# Side-chain changes in a minibinder against a bacterial PBS lyase

The target was a bacterial PBS lyase, or possibly one domain of it: MDASIRTWLAELESADKNVQYAALQNLLAATDTKVDWAYEMWGPLLGWLTDRDNHRRSRAAQLLSNLARSDPDQRMLADFSKLWAVTYDPKFVTARHTLQNIWKVGLAGPEQKSMVVTHLADRFRTCSDEKNYTLVRYDIIAGLKKMYDERNEEEIKRTALSLIDSEEDLKYRKKYAAVWS

The starting design was a minibinder of 92 residues: MSAEEREFYETLRIMKRLLALFEARGNREKARQLRRILERFEATVGEVSAAEPGSARNRRRRFRARVIGAEYDDFFLDLNDGEDDVYAEAAQ

Predicted structure:
Amino acid sequence: MDASIRTWLAELESADKNVQYAALQNLLAATDTKVDWAYEMWGPLLGWLTDRDNHRRSRAAQLLSNLARSDPDQRMLADFSKLWAVTYDPKFVTARHTLQNIWKVGLAGPEQKSMVVTHLADRFRTCSDEKNYTLVRYDIIAGLKKMYDERNEEEIKRTALSLIDSEEDLKYRKKYAAVWS
Amino acid sequence: MSAEEREFYETLRIMKRLLALFEARGNREKARQLRRILERFEATVGEVSAAEPGSARNRRRRFRARVIGAEYDDFFLDLNDGEDDVYAEAAQ
Repeated sequence: MDASIRTWLAELESADKNVQYAALQNLLAATDTKVDWAYEMWGPLLGWLTDRDNHRRSRAAQLLSNLARSDPDQRMLADFSKLWAVTYDPKFVTARHTLQNIWKVGLAGPEQKSMVVTHLADRFRTCSDEKNYTLVRYDIIAGLKKMYDERNEEEIKRTALSLIDSEEDLKYRKKYAAVWS
Repeated sequence: MSAEEREFYETLRIMKRLLALFEARGNREKARQLRRILERFEATVGEVSAAEPGSARNRRRRFRARVIGAEYDDFFLDLNDGEDDVYAEAAQ
């Protein structure tokens, strides 16, 4: 891990909020390509997923989603349940940030793709009693679209279209369909 | 317009809806905080749209917009349970 990364990680705890925000953006940009230091932070980031501070939970979920591309040992296959739990976070914004990023795990390999698609599809089918389920469903459909745009895999498209067709409310079915149109 | 620019304008749209909802509900403190973020974000997004694509100056402006966007995300993460409902309404 080079000095810039260590500095930015320390700056996430800065009392200066503008320093914090810049550090976060630098770390998200750095992790959006393959890095060789993911495992130095893997344990700490996993711990942050259950931190009492929802800012740490949200940031860790976003960073771990980005780091899935840098996971040659496929540790994410064992650890995914910890990341997935954040999509149910009691702070809805934290849950939403996680849903909006977790699709990136599905780009790491065929096993990760199947795992993510299965979790997203199952959540779509079972979330109708959740308070904000229409936004949850929207984020799932958008995530599947982003995976499809990157990999052009027919299974992802079939899954997304099947889920959209299952939405009983015509207003929301149209909103989800528009993502794919 | 780039995908990132499109996301900036979507964020700006949600900010404006949220501000209107906080004002309508009398949440003056959150409205005041959000207005300060919104003003800086809108100005920076305008500068991104006016700049030459790909220039070093435009790259710095896009980074600044992302930093203000992170401040906005942090504002959301600080919302209490009732205020989370207002965010969910604005995001629809």

All structures were computed, and every effect on binding came from calculation rather than experiment.

The binder's third helix lay across target Y21, A22 and Q25, placed D74 by target K17 and R59, and fitted L77 among target H55, S58, V93, T94 and H97. Its fourth helix set Y87 against target F92, V93 and R96, and its C-terminus reached target L135 and K175. Each variant was built on and compared with the template, the best design up to that point.

## F76H

With F76H, the binder was predicted to hold the target far more loosely. F76 had rested against target V93, a nonpolar neighbor that would plausibly suit the more polar histidine less well. The variant could not be placed reliably on the target, however, so its contacts were unknown. The template was kept.

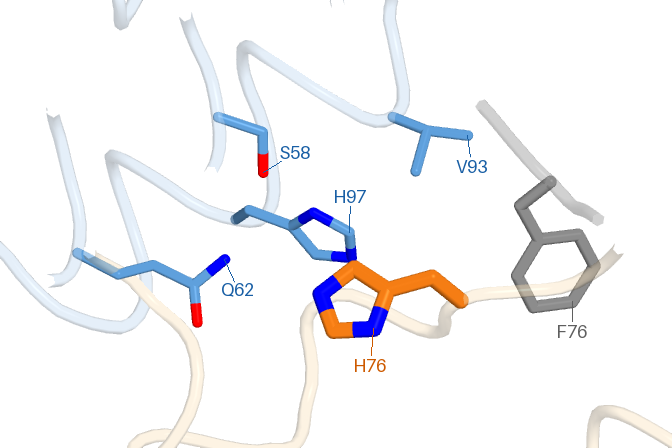
F76H is overlaid on the template's pose near target S58, V93 and H97, with the old side chain gray, the new one orange and target residues blue. The close-ups each come from a single predicted structure, whose polar contacts are dashed; some don't hold up in repeat predictions, and the text doesn't count them.

## D74Y + L77S + Q92S

When D74Y + L77S + Q92S was introduced, the modelled complex was weaker. Y74 hydrogen-bonded to target K17 but lacked the charge for aspartate's salt bridges to target K17 and R59. S77 only grazed the site leucine had filled, and S92 lost hold of target T134 and L135. Any of these losses could have contributed.

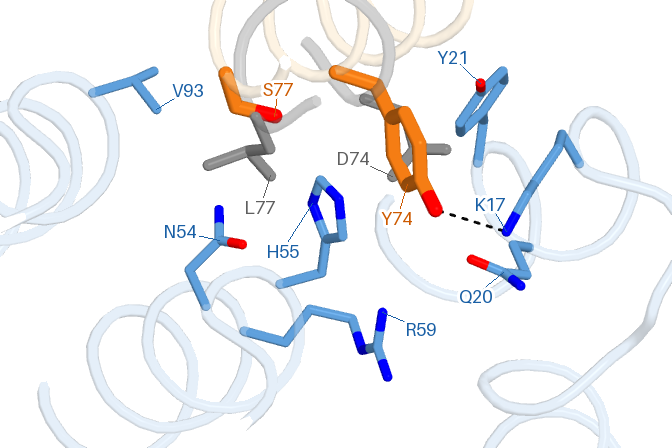
L77S and D74Y are shown with target K17, Y21, H55, R59 and V93.

## V67M + D73H + Y87W

For the V67M + D73H + Y87W variant, predicted binding deteriorated sharply. M67 still touched target A22, and H73 gained a hydrogen bond to target H97. W87 kept tyrosine's neighbors but lost its hydrogen bond to target R96. Elsewhere, binder D74 lost its salt bridge to target R59, and binder Q92 left target T134 and L135, suggesting that the larger side chains disturbed the wider fit.

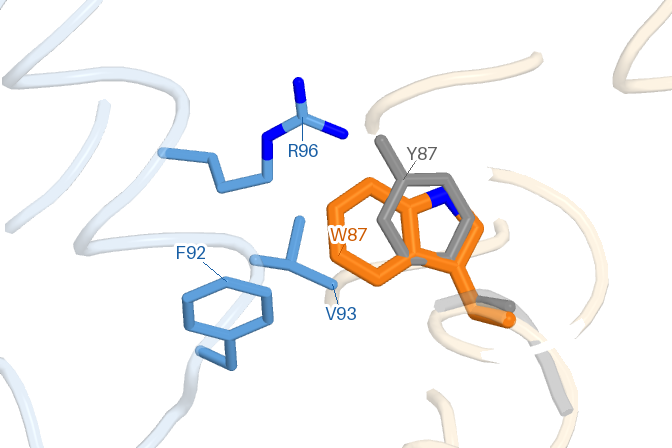
Y87W is shown beside target F92, V93 and R96.

## E71M

In the E71M variant, the computed interaction was essentially preserved. Methionine leaned on target Y21 as glutamate had, suggesting that this contact did not need a charge. Binder E7 gained a salt bridge to target K146, but this also appeared in several weaker variants and was a poor guide to the outcome. The mutation was not adopted.

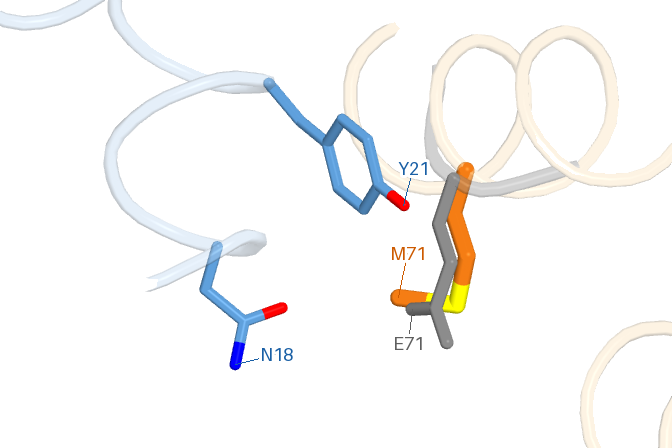
E71M is shown beside target N18 and Y21.

## R66L + L77T

By the model's reckoning, R66L + L77T was a weaker binder than the template. L66 gave up arginine's contact with target Q25. T77 kept the backbone hydrogen bond to target N54 and added one to target H55, but no longer reached target S58, V93, T94 or H97. The new polar contact apparently could not repay the packing lost at the two positions.

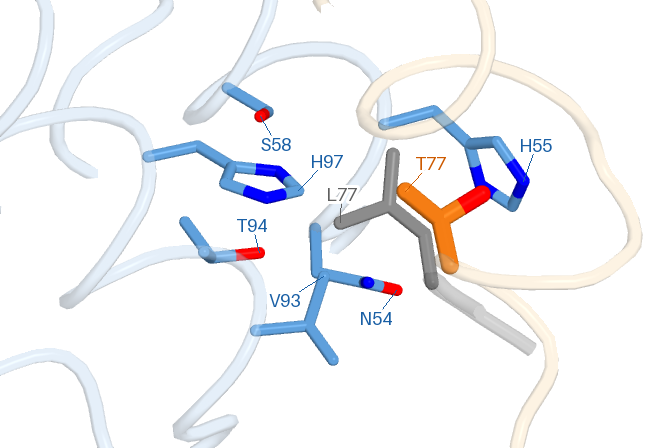
L77T is shown among target N54, H55, S58, V93, T94 and H97.

## V67F + E71Q + A88L

V67F + E71Q + A88L moved predicted binding downward. F67 spread from target A22 onto target N18 and Y21, Q71 stayed against target Y21, and L88 reached target N132 as well as F92. These broader contacts did not explain the decline, and the starting design remained the template.

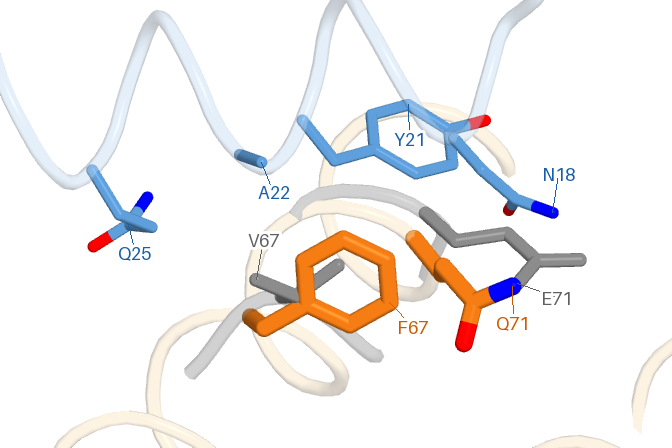
V67F and E71Q are shown with target N18, Y21, A22 and Q25.

## D73S + L79D + A91E

With D73S + L79D + A91E, the binder was expected to bind about as well as the template. E91 added a salt bridge to target R96, while D79 retained the backbone hydrogen bond to target K91. Against that, S73 only brushed target H97, binder D74 lost its bridge to target R59, and binder Y87 no longer lay against target R96. Gains and losses may have cancelled, and the template stood.

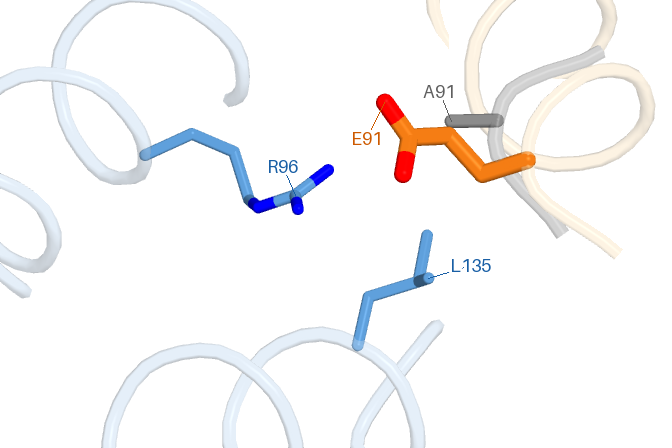
A91E is shown beside target R96 and L135.

## A70L + E71D + A88R

When A70L + E71D + A88R was introduced, the predicted complex was much weaker. L70 added contact with target N18, but the shortened D71 lost target Y21. R88 left target F92 for target K131 and N132, hydrogen-bonding to the latter. Binder D74 also lost its bridge to target R59, and binder Q92 its contact with target L135. Withdrawal from the target's aromatic rings may have been part of the cost.

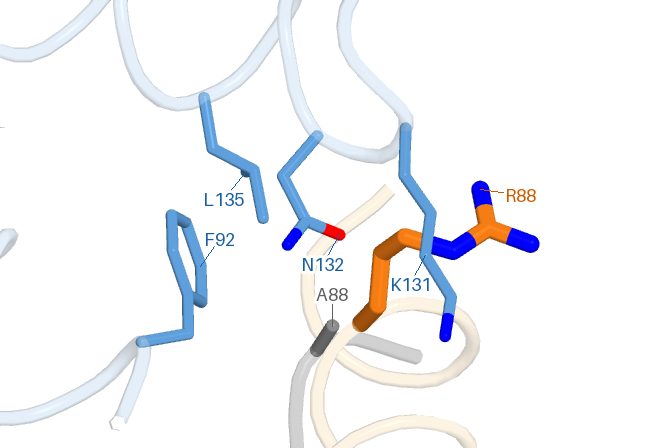
A88R is shown with target F92, K131, N132 and L135.

## D84E

For the D84E variant, predicted binding improved. Aspartate had hydrogen-bonded to the backbone of target F92. Glutamate, one methylene longer, bonded to the backbones of both target F92 and V93 and lay along target K91, F92 and V93. As the sole mutation it earned the credit, probably through its longer reach. This variant became the template.

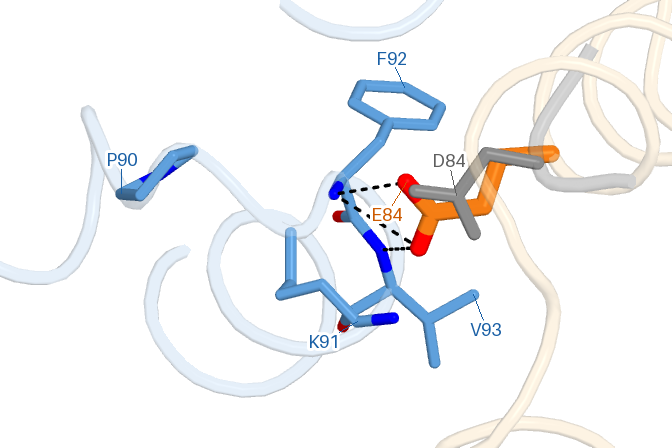
D84E is shown beside target P90, K91, F92 and V93.

## Y87L + A88L

In the Y87L + A88L variant, the modelled interaction was greatly weakened. Y87 had nestled against target F92, V93 and R96 and hydrogen-bonded to the arginine, whereas L87 merely skimmed the valine. L88 added target N132, and binder Q92 slipped off target L135. Loss of the tyrosine seemed the likelier cause, although A88L had also appeared in an earlier weaker variant.

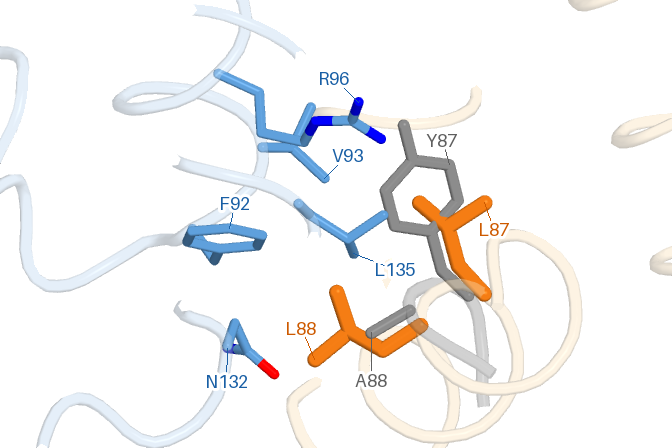
Y87L and A88L are shown with target F92, V93, R96 and N132.

## E7V + A70I + L77A

By the model's reckoning, E7V + A70I + L77A bound far more weakly than the template. V7 removed the salt bridge that this template made to target K146, while I70 touched target Q25 as well as Y21. A77 kept only its backbone bond to target N54, abandoning target H55, V93 and H97. The binder also shifted, drawing its E84 away from target V93, perhaps because leucine no longer anchored that region.

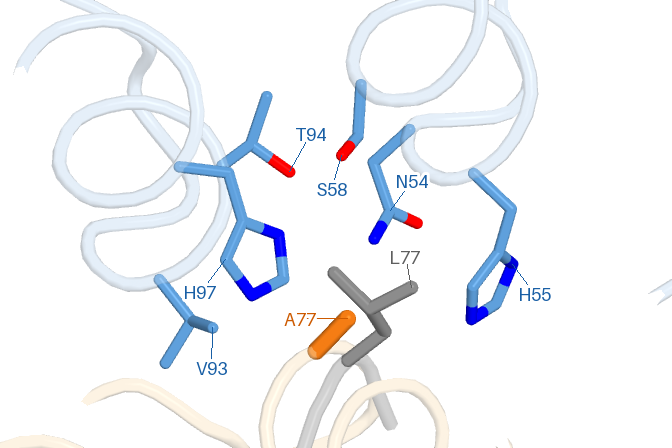
L77A is shown among target N54, H55, V93 and H97.

## D74Y + L77S + Y87E

D74Y + L77S + Y87E sent computed binding steeply downward. D74 made only glancing contacts in this template, and Y74 formed hydrogen bonds to target Q20 and R59. S77 hydrogen-bonded to target H55 but lost target H97, and E87 had no lasting partner. The binder moved, and its E84 parted from target K91 and F92. Removing two large side chains around target V93 plausibly outweighed the new bonds.

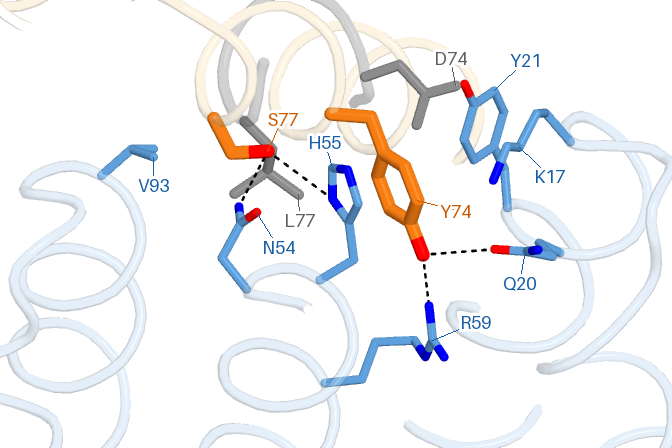
L77S and D74Y are shown with target Q20, Y21, H55, R59 and V93.

## R61L + A70Q

With R61L + A70Q, the binder was predicted to hold the target more tightly. Where alanine had touched only target Y21, Q70 also reached target L24 and Q25 and hydrogen-bonded to the latter. Binder F63 and R66 gained contact with target Q25 too. Position 61 made no consistent target contact before or after, although an indirect contribution could not be excluded. Both mutations joined E84 in the template.

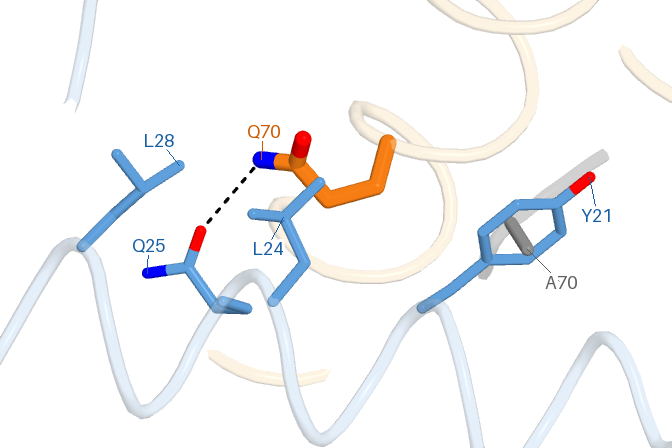
A70Q is shown near target Y21, L24, Q25 and L28, with the old binder overlaid on the new pose.

## L61A + Q70A + F76L

When L61A + Q70A + F76L was introduced, the modelled complex was tighter. A70 kept target Y21 and Q25 but gave up target L24 and the hydrogen bond. L76 rested on target V93 as phenylalanine had, A61 stayed out of the interface, and binder F63 gained target A22. The contacts did not readily explain the gain, though alanine and leucine both favor helices and may have steadied helix 3. This variant became the template.

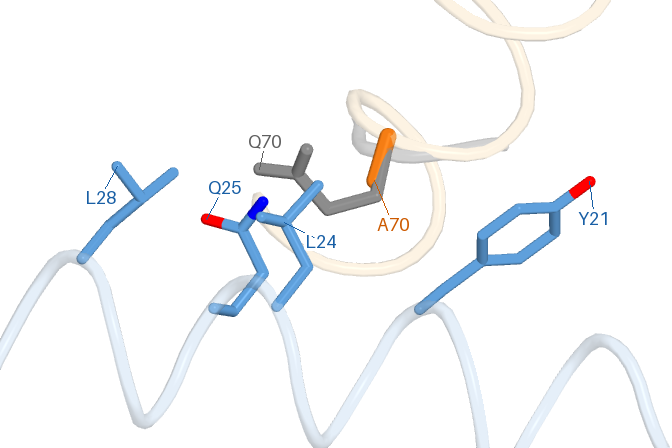
Q70A is shown near target Y21, L24, Q25 and L28.

## Q92I

For the Q92I variant, predicted binding persisted about unchanged. Isoleucine lay against target L135 and Y172 but lost the hydrogen bonds to target T134, Y172 and K175. Nonpolar contact may have compensated, or bonds at the chain's end may have mattered little. The mutation was not retained.

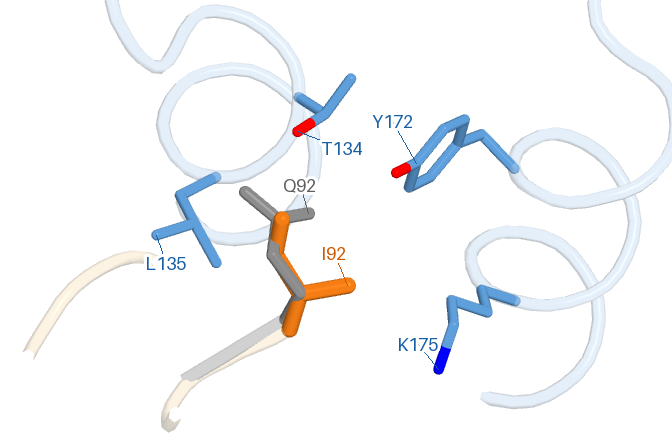
Q92I is shown with target T134, L135, Y172 and K175.

## G82E + Q92E

In the G82E + Q92E variant, the computed interaction was roughly preserved. Position 82 did not engage the target in either form. E92 kept glutamine's contacts, lay against target Y172 and added a salt bridge to target K175. Exposed ion pairs compete with water, which might explain the lack of benefit. The template stayed as it was.

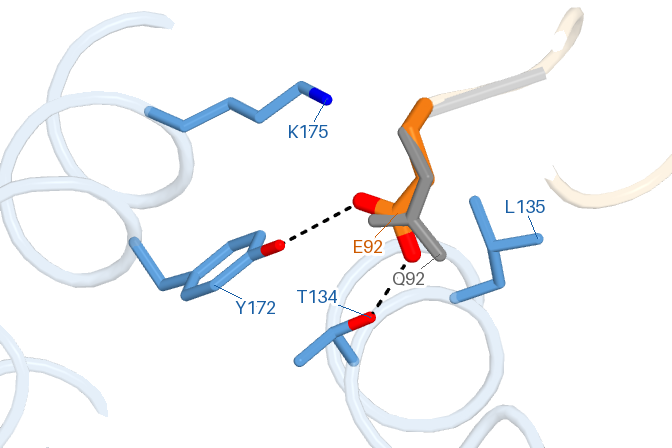
Q92E is shown with target T134, L135, Y172 and K175.

## R61A + F76L + D84E

The best design overall came from the L61A + Q70A + F76L variant: MSAEEREFYETLRIMKRLLALFEARGNREKARQLRRILERFEATVGEVSAAEPGSARNRRARFRARVIGAEYDDFLLDLNDGEEDVYAEAAQ

It differed from the start by R61A + F76L + D84E, position 70 having returned to alanine. Its interface was modelled with confidence, and its predicted binding was far stronger than that of the start.

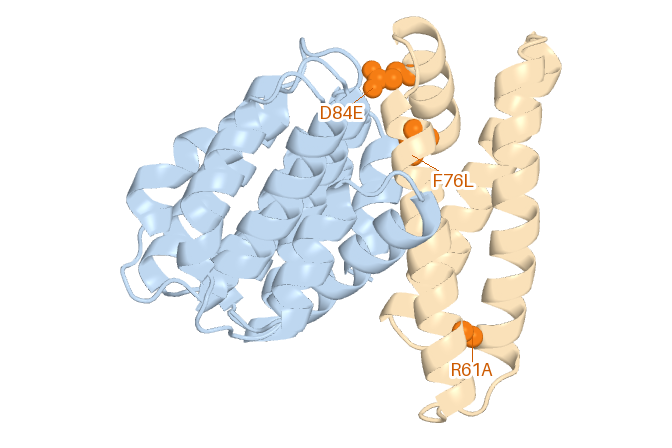
The whole final complex is shown with the target pale blue, the binder pale orange and the side chains that differ from the start as orange spheres.

## What the predictions favored

The predictions favored a close fit around target F92 and V93. The clearest evidence was for glutamate at binder position 84, long enough to reach the backbone of both residues. Binder position 76 suited a nonpolar side chain, leucine or phenylalanine, and fared badly with histidine. Binder L77 and Y87 appeared to be anchors, the first supplying nonpolar bulk and the second a ring with a hydrogen-bonding hydroxyl. Every variant replacing either fared worse, though always with other mutations present.

Near target Y21, the best design kept the binder's nonpolar F63 and V67, a small A70, and an acidic D74 facing target K17 and R59. Glutamine was also accommodated at 70, as were methionine at 71 and isoleucine or glutamate at 92.

The changes to avoid, on these predictions, were histidine at 76, smaller side chains at 77 and replacement of tyrosine at 87. Tyrosine at 74 and bulkier residues at 67 or 88, or leucine and isoleucine at 70, were also suspect, but were seen only in combinations. Added contacts or salt bridges alone did not reliably improve predicted binding.